Scientist: The surface this binder covers is a patch of strands and loops on deoxyuridine 5'-triphosphate nucleotidohydrolase from Alphaproteobacteria. The binder is a helical miniprotein of 71 residues.

The target sequence is MTQPPSPAIRFLRLDGNTDLPIPTYATAGAAGFDLRAAVPAGEPTVLLPGQRLLVPVGFAVALPPGLEMQVRPRSGLAVNHGVTVLNSPGTVDCDYRGPLAVCLINLGSEPFPIRRGDRIAQAIIAPAPQYPLVEAESLDATERGEGGFGSTGLS

The starting binder is QRPLSPAEVEFYQFQSNSAARVLKTLIEKASGEHKAEAQRMFKIFAQYVKQKRFQDAKDQAVELYRYLKSQ

Predicted structure:
Amino acid sequence: MTQPPSPAIRFLRLDGNTDLPIPTYATAGAAGFDLRAAVPAGEPTVLLPGQRLLVPVGFAVALPPGLEMQVRPRSGLAVNHGVTVLNSPGTVDCDYRGPLAVCLINLGSEPFPIRRGDRIAQAIIAPAPQYPLVEAESLDATERGEGGFGSTGLS
Amino acid sequence: QRPLSPAEVEFYQFQSNSAARVLKTLIEKASGEHKAEAQRMFKIFAQYVKQKRFQDAKDQAVELYRYLKSQ
Repeated sequence: MTQPPSPAIRFLRLDGNTDLPIPTYATAGAAGFDLRAAVPAGEPTVLLPGQRLLVPVGFAVALPPGLEMQVRPRSGLAVNHGVTVLNSPGTVDCDYRGPLAVCLINLGSEPFPIRRGDRIAQAIIAPAPQYPLVEAESLDATERGEGGFGSTGLS
Repeated sequence: QRPLSPAEVEFYQFQSNSAARVLKTLIEKASGEHKAEAQRMFKIFAQYVKQKRFQDAKDQAVELYRYLKSQ
């Protein structure tokens, strides 16, 4: 079976996620898209101060070869609640097919409620080329930049 | 009401267990009547988790956390 590479980021809906929309870019110029919490509906999931939690997103993803997804904090959660993505930027490899999840941490002083569909992180898509990794016996000498440090400050 | 998947049950169990370890450490550092009350509160939390009453466990954990931090 042959299928040409897709230029799209493909989301596979996982069991228990019959309702959350796939992520979207908020504007034509948006660098990323929000990830929503696929926690149970109804009652919030509370993240106590100092806790970290791997929060399900409800999708798996397929990235085209040569790309990665980076999972990053939302500034509003960080500023207003002290909640961030612990391993930011979290790299999702193009061959990863497991469930997407966000590792949140509460660095604030108050418990943080998470409700189903809350936007808990953002993601960007970035090039991630793979080059051979080789051991070298020595490294070539270089001139750092265009003349080294301080070359622009005196003349 | 949508049913909890095995992954979701594990998620709440993991959350509860990590909270329990932190709370136990705080209880061990407490003394006197403060510690005795915290231990009583912890039993209630643990019972909720055992019963898979995860929302109640979270509420009890918050109350216990606040109690422990007050003194």

How do they meet?

Colleague: The binder's first and third helices lie over the target's stretch from Pro40 to Pro56, which mixes nonpolar side chains with polar groups such as Glu43 and Gln51. All structures and outcomes here come from computation, not from experiment. Each variant is compared with the baseline, the best design up to that point.

Scientist: Take Gln15→Lys in the binder's first helix. The glutamine hydrogen-bonds to the target's Gln51 and Val46 backbone, and rests on Leu53. What happens?

Colleague: This is expected to help greatly, and it becomes the baseline. Lysine lies along the target's Thr45, Val46 and Leu53, while its backbone hydrogen-bonds to Gln51. The binder also shifts, bringing its Glu8 against the target's Pro40 and its Ser18 against Gln51 and the Arg52 backbone. The gain may owe as much to this new seating as to lysine's long carbon chain.

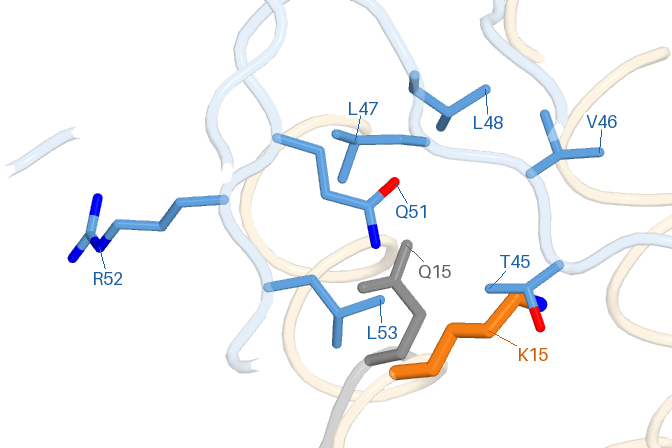
Gln15→Lys near the target's Thr45, Val46, Gln51 and Leu53, with the old side chain gray, the new one orange and target residues blue. Here and below, any dashes link polar atoms that lie close in one sampled model; the description keeps to bonds found in a majority of the models.

Scientist: What about Gln47→Glu with Tyr65→Trp? The glutamine, in the second helix, has no lasting target contact. The tyrosine, in the third, covers the target's Leu48, Pro49 and Pro111.

Colleague: The pair is expected to help, and both are kept. Glu47 stays clear of the target, while Trp65 covers the same residues as tyrosine. A broader ring plausibly suits those flat, nonpolar prolines, though the glutamate's share can't be separated out.

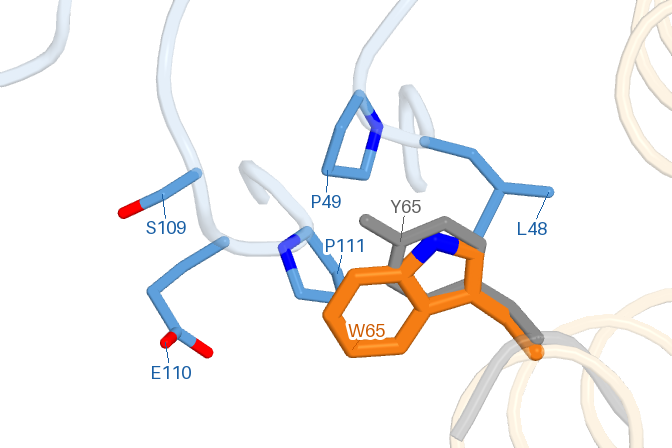
Tyr65→Trp beside the target's Leu48, Pro49 and Pro111.

Scientist: Consider Ala19→Met with Gln55→Arg. The alanine only grazes the target's Leu48 and Gln51, and the glutamine leans on its Glu43.

Colleague: Together they are expected to help, so both join the baseline. Methionine reaches far enough to pack against Leu48 and Gln51, and arginine forms a salt bridge with Glu43. The binder's Phe14 gains contact with Leu54, while its Lys15 lets go of Val46 and the bond to Gln51. Filling a gap and pairing charges could both contribute.

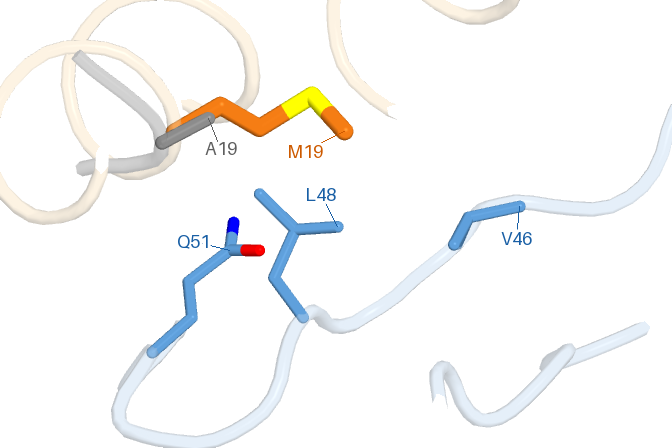
Ala19→Met near the target's Val46, Leu48 and Gln51.

Scientist: The binder's Phe11 sits among the target's Val39, Pro40, Thr45, Leu53 and Pro56. How does Phe11→Leu fare?

Colleague: It is expected to hurt badly, and phenylalanine stays. The prediction no longer places the binder with any confidence, so there are no reliable new contacts to describe. Leucine is also hydrophobic, which suggests this site needs the ring's size and shape too.

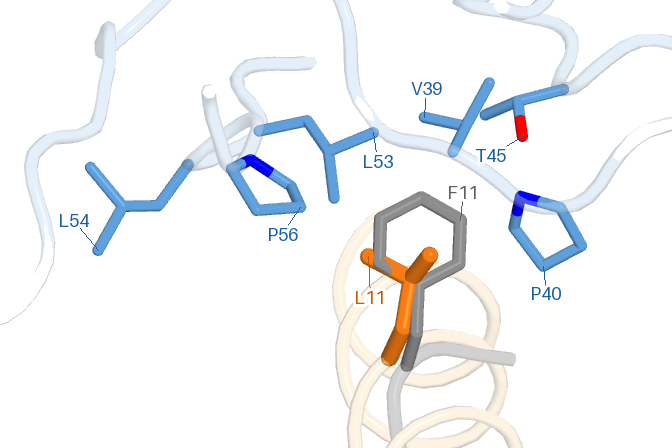
Phe11→Leu among the target's Val39, Pro40, Thr45, Leu53 and Pro56.

Scientist: And Met19→Phe with Val22→Leu? The methionine touches the target's Leu48 and Gln51, and the valine touches Gln51.

Colleague: That combination is expected to hurt severely and is dropped. Phe19 keeps methionine's partners, and Leu22 extends to Leu48 and Gly50. However, the binder's Leu23 loses the target's Leu48, and its Lys58 loses Val46. The bulkier pair may crowd this turn of the target and push neighbouring residues away.

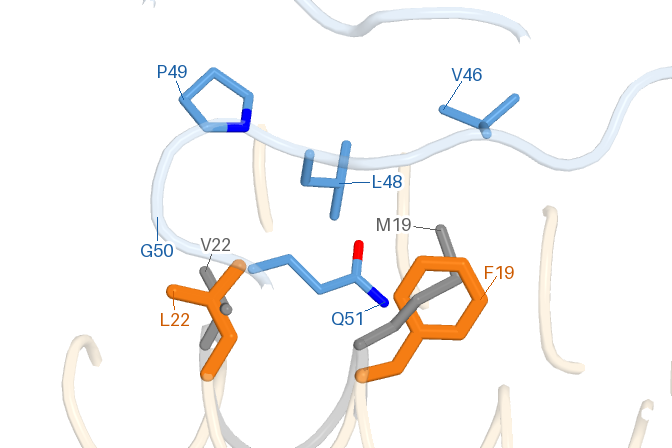
Met19→Phe and Val22→Leu around the target's Leu48, Gly50 and Gln51.

Scientist: Suppose we take Phe14→Tyr and Val22→Tyr. The phenylalanine lies on the target's Leu53 and Leu54, and the valine on Gln51.

Colleague: They are expected to hurt, so the baseline stands. Tyr14 keeps its packing and hydrogen-bonds to the Leu54 backbone. Tyr22 spreads from Leu48 to Gln51 and bonds to the Pro49 backbone. Meanwhile the binder's Phe11 loses Leu53, and its Ser18 and Met19 stop packing on Gln51. The new bonds seem to come at the cost of the existing fit.

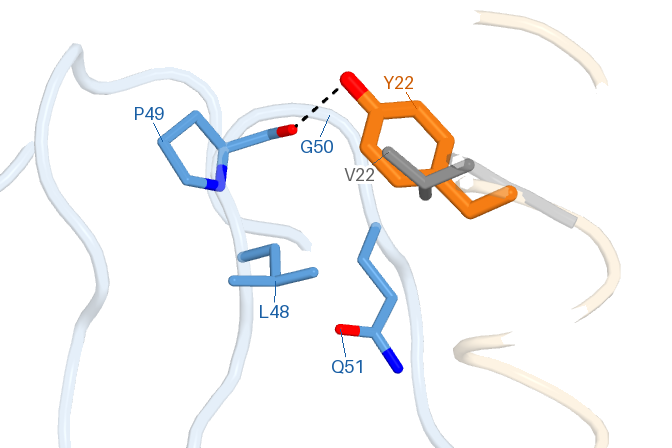
Val22→Tyr beside the target's Leu48, Pro49, Gly50 and Gln51.

Scientist: What of Phe14→Lys with Lys58→Gln? Phe14 has its contacts with the target's leucines, and Lys58, in the third helix, forms a salt bridge with Glu43 and touches Val46.

Colleague: These are expected to help and are carried forward. Lys14 just brushes Leu53, but Gln58 hydrogen-bonds to the target's backbone at Pro44 and Val46 and packs on Thr45 and Val46. The binder's Lys15 regains its backbone bond to Gln51. An amide can both donate and accept hydrogen bonds, which probably suits this strand edge, although neither replacement is isolated here.

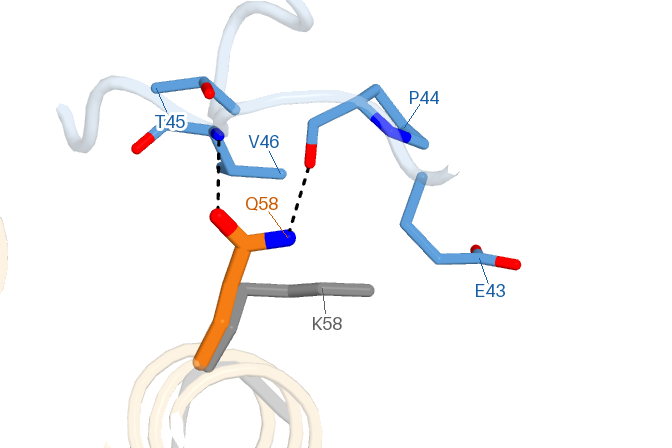
Lys58→Gln along the target's Glu43, Pro44, Thr45 and Val46.

Scientist: With the binder's Lys14 hardly reaching the target's Leu53, what does Lys14→Met do?

Colleague: It is expected to make little difference, and lysine remains. Methionine restores packing on Leu53 and Leu54, so covering those leucines from this position appears to be worth little.

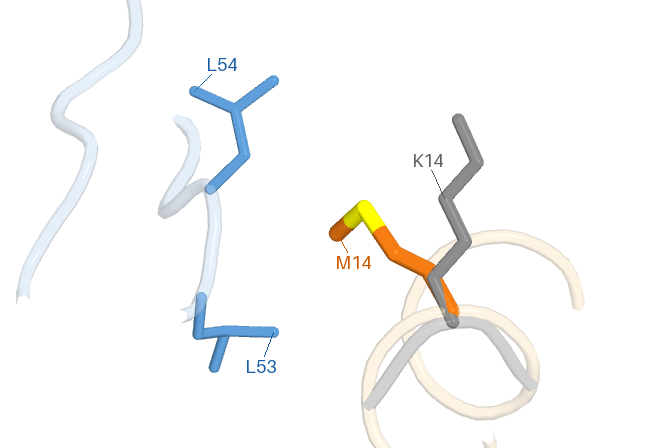
Lys14→Met beside the target's Leu53 and Leu54.

Scientist: How about Val22→Met and Leu23→Glu? The valine rests on the target's Gln51, and the leucine on its Leu48.

Colleague: Expect these to hurt; neither is kept. Met22 trades Gln51 for Leu48, while Glu23 scarcely touches Leu48. A charged group is a poor partner for leucine, which may be part of the cost. A new salt bridge from the binder's Lys69 to the target's Glu110 doesn't make up for it.

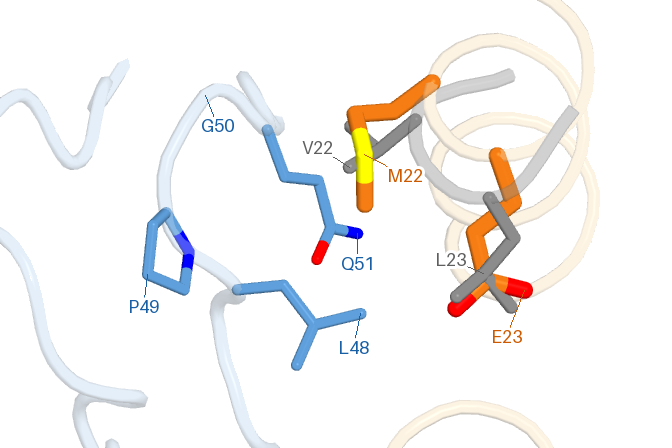
Val22→Met and Leu23→Glu near the target's Leu48 and Gln51.

Scientist: What about Phe11→Gln, where the ring contacts the target's Val39, Pro40, Thr45, Leu53 and Pro56?

Colleague: It is expected to hurt, so Phe11 is retained. Glutamine keeps only a faint contact with Pro56. The binder's Glu8 also leaves Pro40, and its Lys15 loses the bond to Gln51. As with leucine, the likely problem is that a smaller side chain can't fill the site.

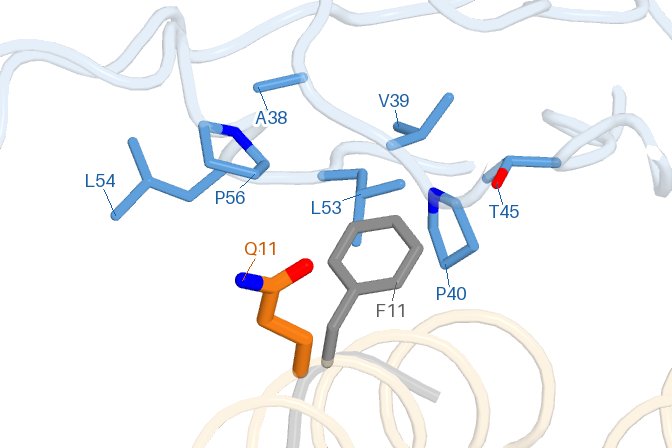
Phe11→Gln near the target's Val39, Pro40, Thr45, Leu53 and Pro56.

Scientist: Consider Arg55→Asn with Gln58→Trp. The arginine pairs with the target's Glu43, and the glutamine bonds to its Pro44 and Val46 backbone.

Colleague: This variant is expected to hurt a great deal and is set aside. Asn55 hardly reaches Glu43, and Trp58 finds no stable contact, though the binder's Lys15 picks up Val46. Losing the salt bridge and the backbone bonds together probably loosens the third helix's hold.

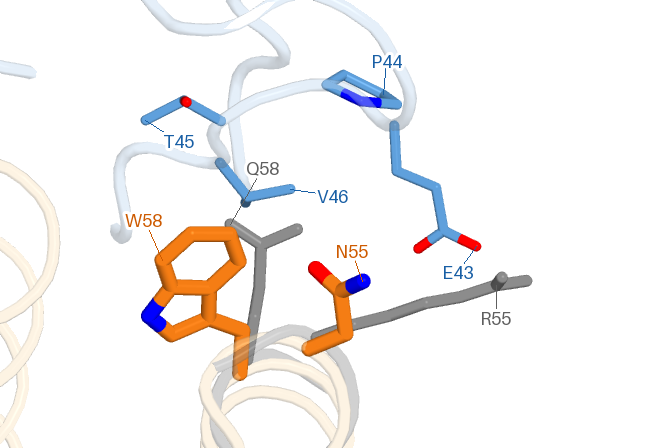
Arg55→Asn and Gln58→Trp by the target's Glu43, Pro44, Thr45 and Val46.

Scientist: The binder's Trp65 covers the target's Leu48, Pro49 and Pro111. What follows from Trp65→Leu?

Colleague: That replacement is expected to hurt, and tryptophan stays. Leucine holds the prolines but misses Leu48, and the binder's Val62 loses Val46, although its Lys69 gains a bond to the target's Ser109 backbone. It seems to take a broad ring to span this patch.

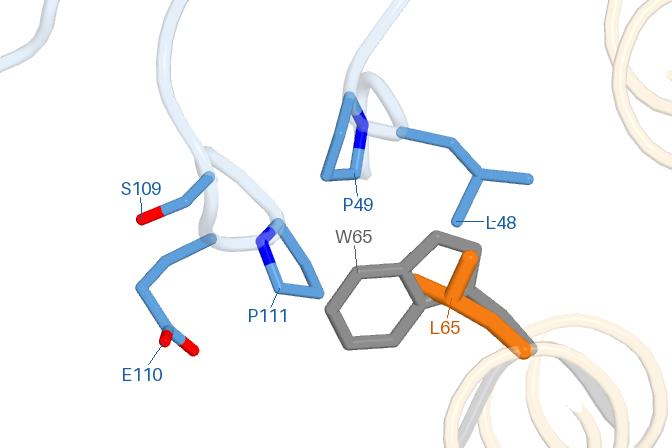
Trp65→Leu beside the target's Leu48, Pro49 and Pro111.

Scientist: And Tyr12→Asp with Lys14→Val? The tyrosine packs against the target's Pro40, while the lysine skims Leu53.

Colleague: No real change is expected, so the baseline holds. Asp12 only grazes Pro40, and Val14 only grazes Leu53. Neither position appears to carry much of the interface, even though Tyr12 is next to Phe11.

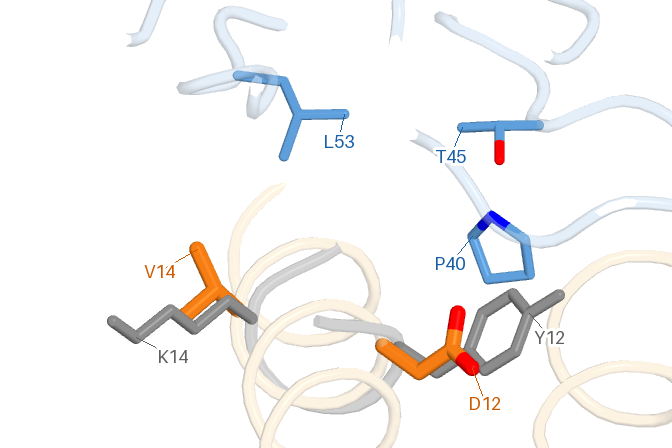
Tyr12→Asp and Lys14→Val near the target's Pro40, Thr45 and Leu53.

Scientist: What about Tyr12→Trp with Gln58→Tyr? Tyr12 rests on the target's Pro40, and Gln58 has its backbone bonds and its packing on Thr45 and Val46.

Colleague: The pair is expected to hurt considerably and isn't adopted. Trp12 adds contact with Thr45, and Tyr58 keeps the packing but loses the hydrogen bonds. The binder's Phe11 loses Thr45, its Met19 loses Gln51, and its Lys15 bonds to Val46 instead of Gln51. Both variants with a ring at 58 give up glutamine's bonds, which points to that position, though each has a second replacement.

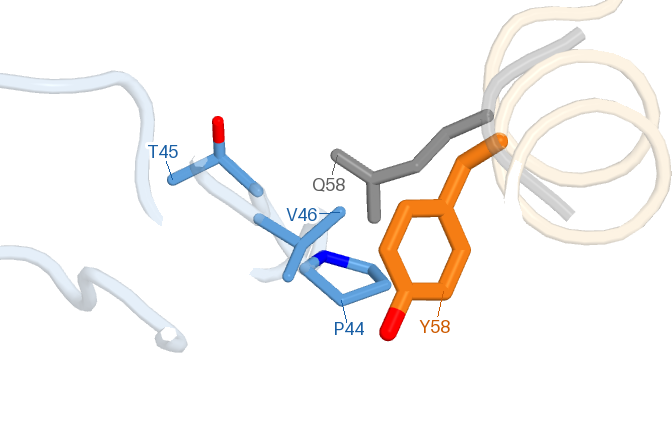
Gln58→Tyr along the target's Pro44, Thr45 and Val46.

Scientist: Take Lys15→Arg and Arg21→Tyr. The lysine lies on the target's Thr45 and Leu53, with its backbone bonded to Gln51. The binder's Arg21 sits near the target's Arg52, a like charge.

Colleague: They are expected neither to help nor to hurt, and the baseline is unchanged. Arg15 keeps the packing, bonds to Thr45 and forms a salt bridge with Glu43, while Tyr21 makes no lasting contact. The bond to Gln51 goes, as does the contact between the binder's Glu8 and Pro40. Those losses may offset the new bonds and the relief from repulsion.

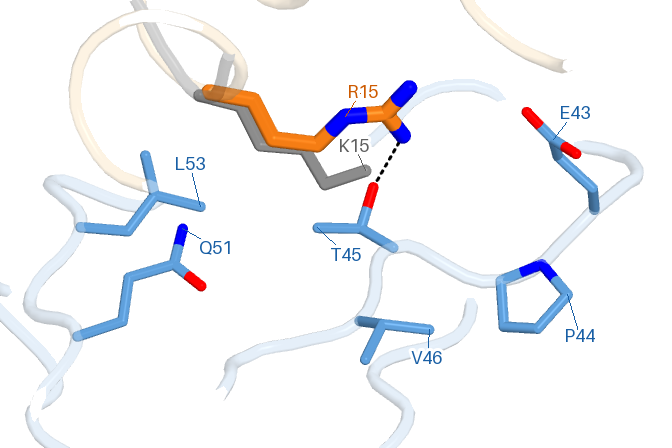
Lys15→Arg near the target's Glu43, Thr45, Gln51 and Leu53.

Scientist: How do Met19→Gln and Arg55→His fare? The methionine packs on the target's Leu48 and Gln51, and the arginine has its salt bridge to Glu43.

Colleague: The expected result is about even, so neither is taken up. Gln19 keeps the packing and adds a hydrogen bond to the Val46 backbone. His55 still touches Glu43, without the salt bridge. Either the new bond compensates, or the bridge matters only modestly.

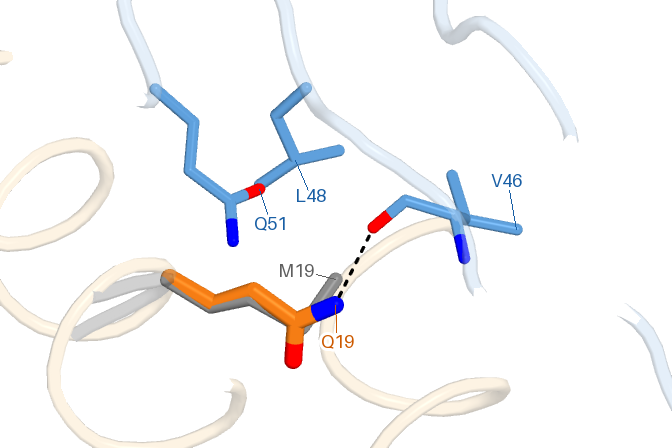
Met19→Gln near the target's Val46, Leu48 and Gln51.

Scientist: Which design comes out best overall?

Colleague: The one carrying Phe14→Lys, Gln15→Lys, Ala19→Met, Gln47→Glu, Gln55→Arg, Lys58→Gln and Tyr65→Trp. It is predicted to be far better than the start, with a confidently modelled interface, though whether it really binds is unknown.

Its sequence is QRPLSPAEVEFYQKKSNSMARVLKTLIEKASGEHKAEAQRMFKIFAEYVKQKRFRDAQDQAVELWRYLKSQ

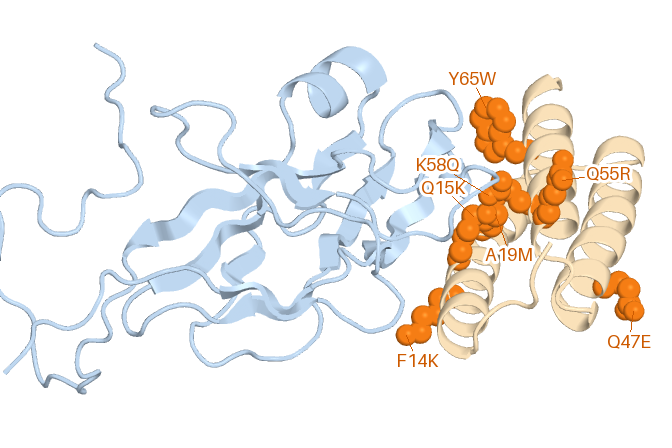
The whole final complex, with the target pale blue, the binder pale orange and the side chains that differ from the start as orange spheres.

Scientist: So what does this target want from a binder?

Colleague: The predictions favor broad aromatic side chains at two binder positions: Phe11 in the site around the target's Pro40, Leu53 and Pro56, and Trp65 across its Leu48, Pro49 and Pro111. Between them, they favor a long, positively charged residue at 15 lying over Thr45 and Leu53, a flexible methionine or glutamine at 19 against Leu48 and Gln51, and glutamine at 58 bonding to the target's backbone. Arginine at 55 suits the target's Glu43, though histidine serves alongside Gln19. Binder positions 12 and 14 look fairly tolerant.

They argue against shrinking 11 or 65. On the evidence of paired replacements, they also discourage rings at 19 or 58, anything larger than valine at 22, and an acidic residue at 23. An added contact is a poor bargain when it displaces the ones already there.